Designing a minibinder for a Bacillus WXG100 protein

The target, a Bacillus WXG100 family type VII secretion protein: MHIKITPEQMKDIANHFTRASQEAQAQIRDLDNQINFLGENWAGNTQRKFREEFDNSKISMQEYIRIIEGIASELNRIANKFETVDNTY

The starting binder, 94 residues in three helices: ALERLFESLVRLVRRNDDESDELDEDLEILAENGLVDEEEVEEVREGMGIQHLVMLLLVIAAAAADDDEADEVVEEALKELARMWRRLERRRAA

Computed backbone of the complex, before any changes:
């Protein structure tokens, strides 16, 4: 295996992806709450259509979250594997 | 209330742009090291794009809620975003 970055760098990148996942989940909850608040002051066909598009996009955003969490998990696994090997490349 | 929603959405869009730049750099590093493949890179970038479109949609809706004439502008923006969503869905399905 020829990897030019260190296990520490891999874990740093994994942390970026984990943080991005956590923020995406928080953003979904925050946006849902903000859309509900907007509905208290804005009603009608336009608000309903907007809500439908947001609900349709949630599946895509959850898939994004799943993918970046998977990358973070794999990076941590690989980094931990390299940390247990005394290599002198 | 609506002004606070708008300010919140602008802040979220800015933060999302910074995070997207960081992840793009990370993806390039991972790809150079064989730790992600092209499909994974494309899936992550598509997801960041979807997140950005949702944020823009909310900014447009918040701005429109302050104006009685804004419903027509929001309708047009929703149609455009729906076209962009359908393009993204066709790519995933293909």

The site is a long, mostly helical surface. Hydrophobic target residues such as I13, F17, F50, M61 and L75 lie among polar ones such as H16, Q27 and K49. Every structure and binding outcome here is computed, and none is measured. Each mutant is made from the working design, the best so far, and its mutations carry forward only if it does better.

1. Does E19->A/I50->F make the binder less effective? No, it is predicted to be about equally effective. On binder helix 1, A19 gives up the contact with target A20. On helix 2, F50 packs against target S57 and M61 instead of S60, suggesting room for a larger hydrophobic group.

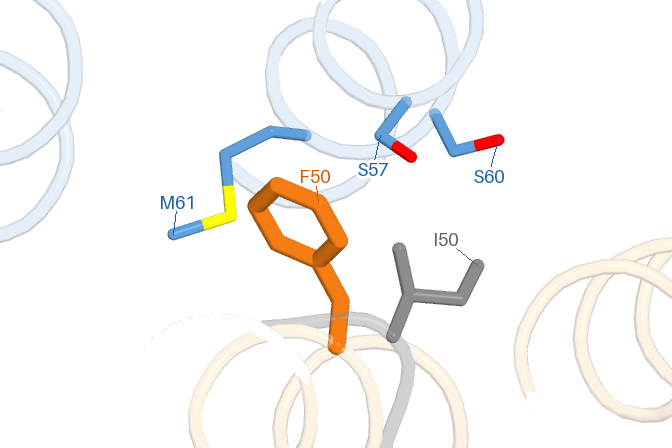
I50->F near target S57, S60 and M61, with the old side chain gray, the new one orange and target residues blue. Throughout, dashed lines are the polar contacts of just the one model drawn; only those that persist from model to model count as bonds in the text.

2. How does binding shift, if at all, with I29->W/V36->M? Predicted binding drops sharply, and no reliable complex emerges. Binder I29 normally rests on target I5 and I13, and the binder's loop residue V36 on target I71. Either larger replacement may overfill its hydrophobic seat.

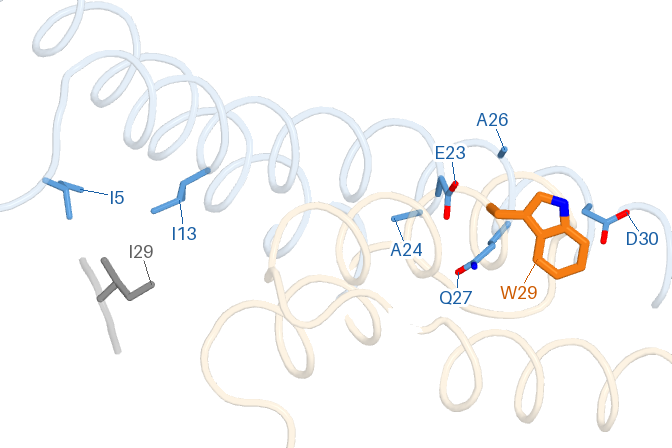
I29->W overlaid on the earlier pose, with target residues including I5 and I13.

3. What is the net effect of Q51->L/E75->D? Essentially none is predicted. On binder helix 2, L51 loses glutamine's hydrogen bond to target Q27 but still packs against target M61. On helix 3, the shorter D75 preserves the salt bridge to target K49.

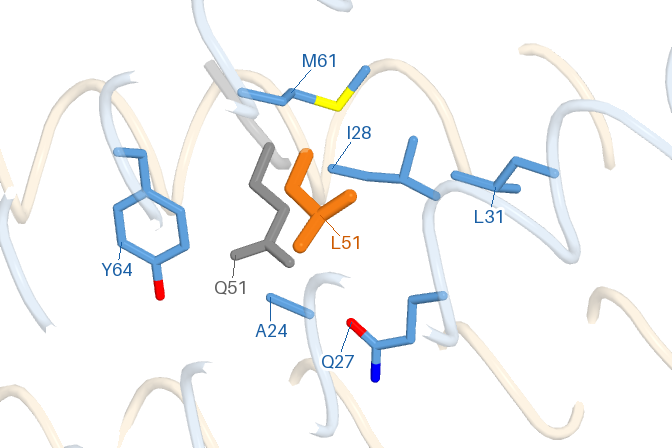
Q51->L among target residues including Q27, M61 and Y64.

4. Imagine the working design with L30->W/L57->V. How would its affinity compare? Predicted affinity is far lower, and the binder's placement becomes uncertain. Binder L30 ordinarily fits among target I13, F17 and L75, while binder L57 meets target F50. Tryptophan could crowd the first site, and valine could fall short of the second.

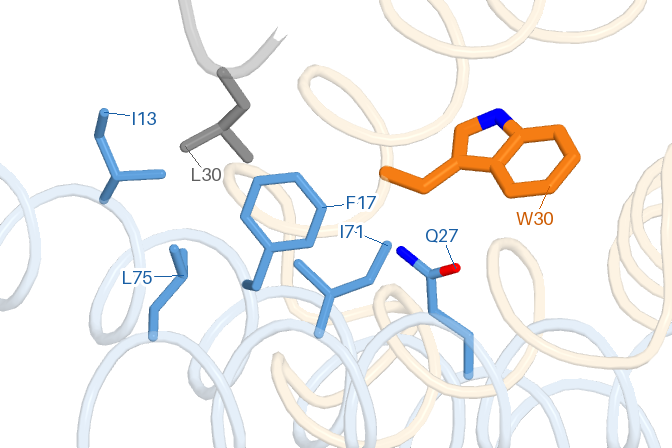
L30->W overlaid on the earlier pose, near target I13, F17 and L75.

5. Is the N33->T/A65->V mutant a poorer binder? Yes, it is predicted to be much poorer, with no dependable pose. Binder N33 packs against target I3 and I5 and hydrogen-bonds to the target's K4 backbone, which shorter threonine may not reach. Binder A65 only grazes target L38, but valine's added bulk could also interfere.

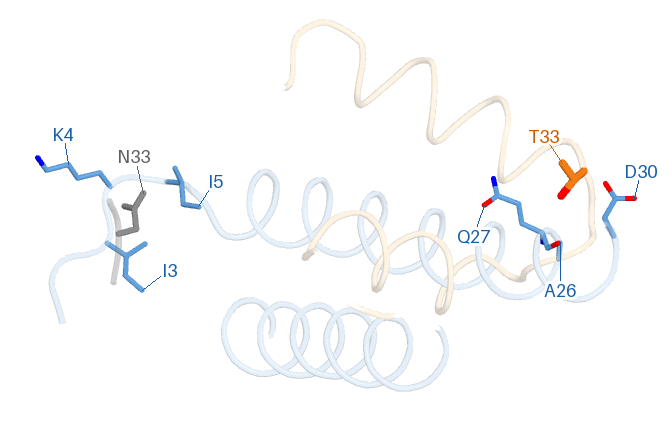
N33->T overlaid on the earlier pose, near target I3, K4 and I5.

6. Does E19->Q/L30->F make the binder less effective? Yes, far less in the prediction, which yields no trustworthy complex. Binder E19's contact with target A20 appeared dispensable in mutant 1. Suspicion therefore falls on a second aromatic at binder position 30, perhaps too bulky beside target F17, though neither mutation is tested alone.

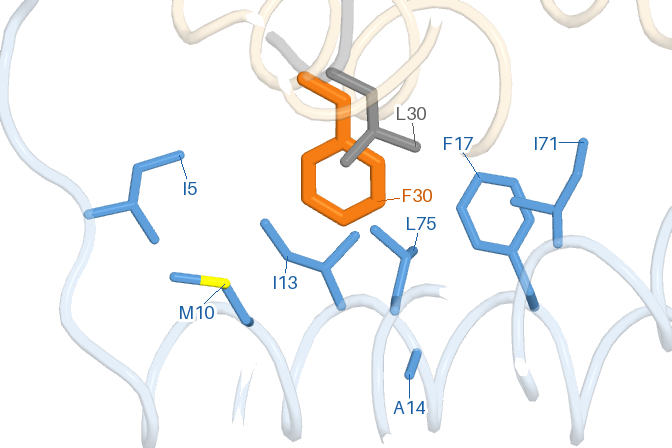
L30->F among target residues including I13, F17 and L75.

7. How does binding shift with L35->G/G47->T? Modelled binding falls steeply, leaving the pose unresolved. Glycine removes the binder loop's side chain that covers target I3 and L75, and may loosen the loop. Threonine adds bulk on helix 2, where binder G47 just brushes target Y64.

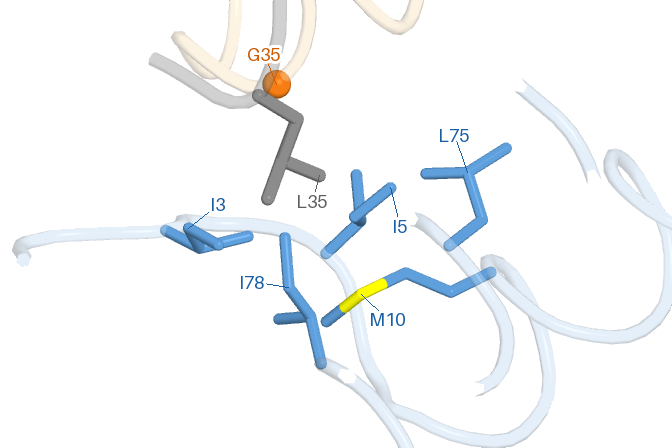
L35->G near target I3, I5, M10, L75 and I78.

8. What is the net effect of L2->F/L5->A? A large loss is predicted, with no convincing binding arrangement. At the start of binder helix 1, L5 packs against target Q34, while L2 has no lasting contact. Trimming L5 may remove an anchor, or the new ring may disturb the helix's packing.

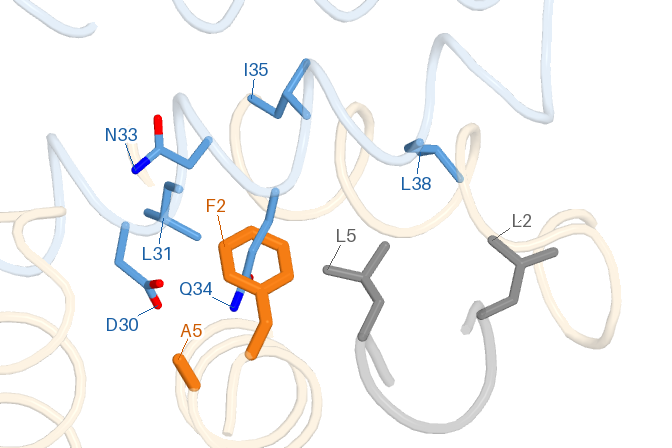
L2->F/L5->A overlaid on the earlier pose, near target L31, Q34 and L38.

9. Suppose the binder differs only by V54->T/W85->R. How would its affinity compare? Predicted affinity is higher, and this becomes the working design. Binder T54, similar in size to valine, keeps target M61 and exchanges target F54 for L31. On helix 3, binder W85 lay against target S57, whereas R85 forms a salt bridge with target E53 and packs against N56. Charge pairing plausibly helps, though the two mutations share the credit.

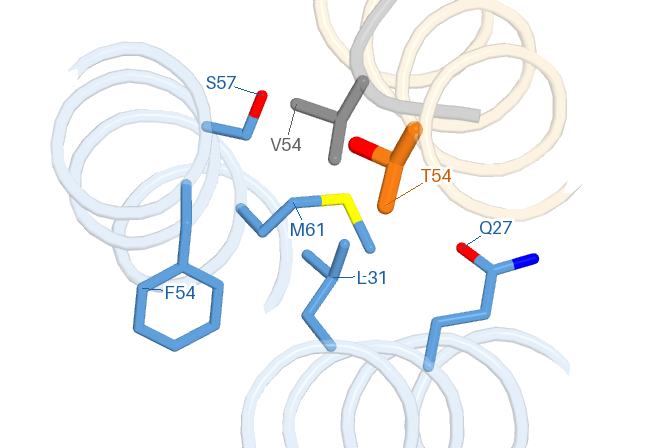
V54->T near target L31, F54 and M61.

10. Is the L23->D/I50->R mutant a poorer binder? Yes, a far poorer one is predicted. On binder helix 1, D23 loses leucine's contact with target H16 and places a charge against target F17. Binder R50 abandons the packing against target S60 and M61. Both sites probably prefer hydrophobic side chains.

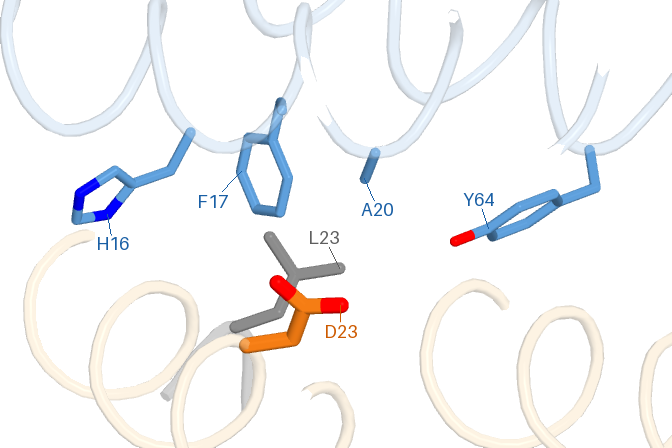
L23->D near target H16, F17, A20 and Y64.

11. Does E43->Q/I50->L make the binder less effective? No, predicted binding is about the same. On binder helix 2, Q43 packs against target I67 as glutamate did, so the charge seems unnecessary. Binder L50 keeps target S60 but loses M61, another hydrophobic residue apparently tolerated here.

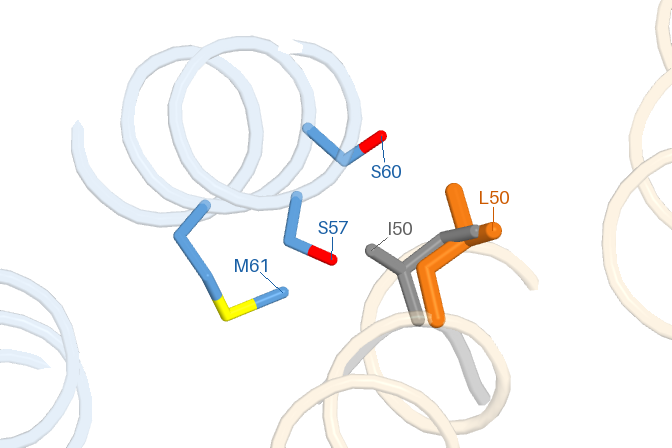
I50->L near target S57, S60 and M61.

12. How does binding shift with L12->Q/M55->S? It shifts upward in the prediction, and both mutations join the working design. Binder L12, on helix 1, had no stable contact, and M55, on helix 2, only skimmed target Q27. Now binder Q12 packs against that glutamine and S55 hydrogen-bonds to it, suggesting that its amide favors polar neighbors. Binder L2 and L5 also gain contact with target F37.

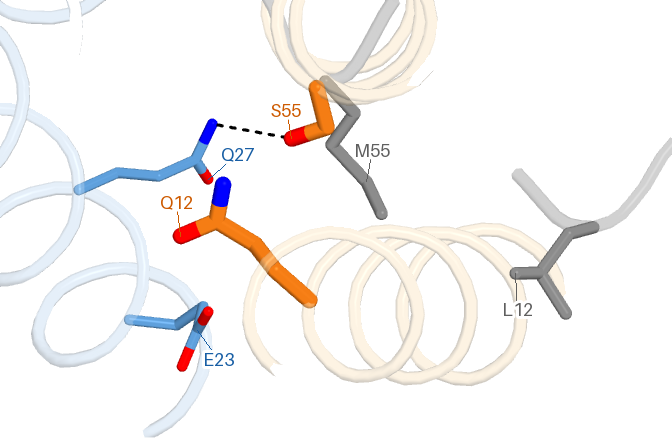
L12->Q/M55->S near target E23 and Q27, with the old binder overlaid on the new pose.

13. What is the net effect of L78->T/L81->H? A gain is predicted, so both mutations are kept. On binder helix 3, T78 retains leucine's contact with target E53 while releasing target K49 and F50. Binder H81 hydrogen-bonds to target E53, which L81 hardly reached, and the binder's A82 backbone bonds to it too. Polar surroundings likely suit this carboxylate better.

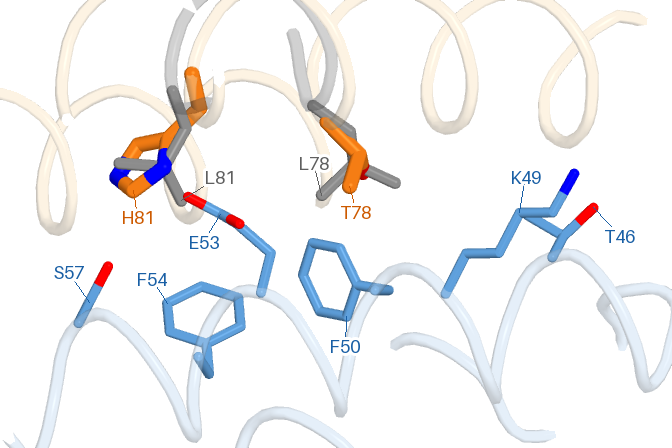
L78->T/L81->H among target residues including K49, F50 and E53.

14. Picture the working design with M48->A/Q51->L. How would its affinity compare? Predicted affinity is lower. Binder A48 still touches target Y64, with a much smaller side chain. Binder L51 adds packing against target A24 but cannot hydrogen-bond to target Q27. Since Q51->L was tolerated in mutant 3, the cost may come from shrinking M48, or from putting leucine in the now more polar surroundings.

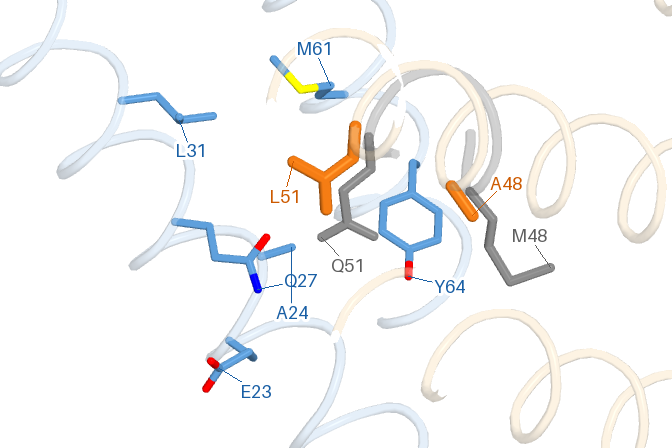
M48->A/Q51->L near target A24, Q27, M61 and Y64.

15. Is the E40->T/E75->D mutant a poorer binder? No, the two are predicted to be roughly equivalent. On binder helix 2, T40 packs against target I71, which E40 scarcely met. Binder D75 trades the salt bridge with target K49 for a hydrogen bond to target T46, so that bridge appears replaceable.

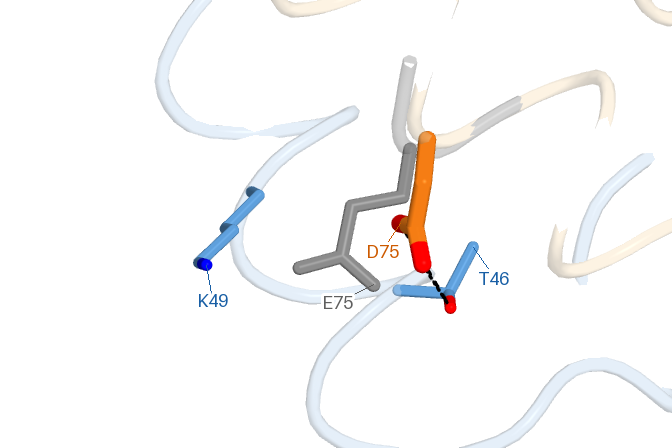
E75->D near target T46 and K49.

16. Does A70->R/E80->R make the binder less effective? No, it is predicted to do about as well. On binder helix 3, A70 only brushed target W42, while R70 packs against it and hydrogen-bonds to the target's N41 backbone. Binder position 80 stays out of steady contact. Lost packing elsewhere, including binder T54 against target M61, may offset the additions.

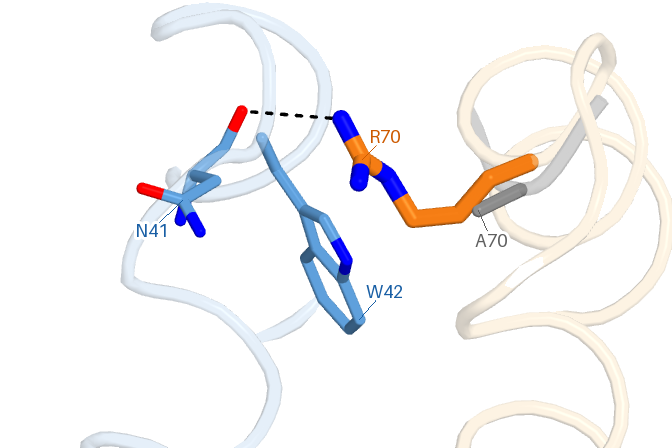
A70->R near target N41 and W42.

17. How does binding shift with N16->H/H52->D? Predicted binding declines sharply. On binder helix 1, N16 hydrogen-bonds to target Q27, but H16 makes only glancing contact, perhaps because its ring fits poorly. Binder position 52 has no regular target contact in either form, so the contacts cannot explain any effect of its new charge.

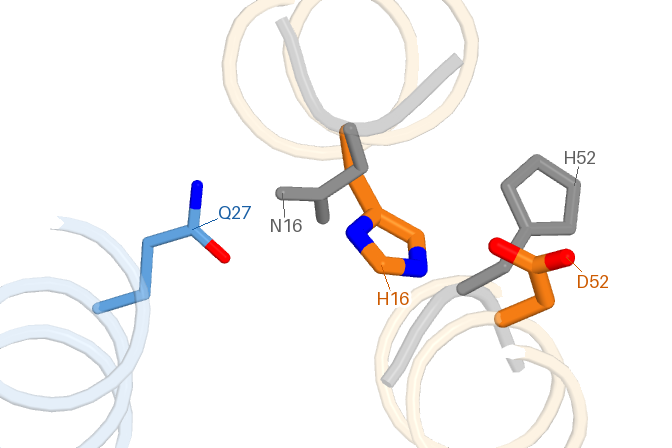
N16->H/H52->D with target Q27.

Mutant 13 is the best design overall, carrying L12->Q/V54->T/M55->S/L78->T/L81->H/W85->R. It is predicted to bind far better than the start, with a confidently modelled interface.

Its sequence is: ALERLFESLVRQVRRNDDESDELDEDLEILAENGLVDEEEVEEVREGMGIQHLTSLLLVIAAAAADDDEADEVVEEATKEHARMRRRLERRRAA

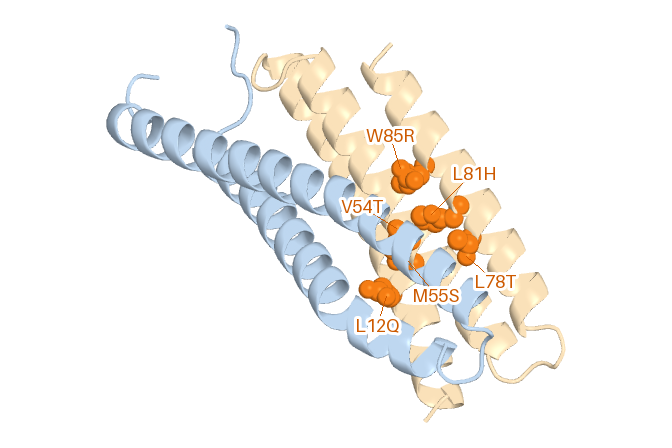
The final complex, with the target pale blue, the binder pale orange and the mutated side chains as orange spheres.

The predictions favor a binder that keeps its hydrophobic packing and gives the target's polar residues polar partners. Binder L23, I29, L30, L35 and V36 cover the patch around target I13, F17, I71 and L75, with binder N33 bonding to the nearby target backbone. Binder L5, M48, L57 and L58 extend the packing to target F37, Y64, F50 and L31. Target Q27 is best served by hydrogen-bonding side chains at binder positions 12, 16, 51 and 55, and target E53 by polar or positive ones at binder positions 78, 81 and 85.

Binder position 50 accepts several hydrophobic residues, and positions 19, 43 and 75 allow some variation. The predictions argue against aromatics at binder positions 29 and 30, charges at 23 and 50, trimming L5, L35, M48 or L57, and replacing N16 or N33. Because every mutant pairs two mutations, each preference for a single position remains an inference.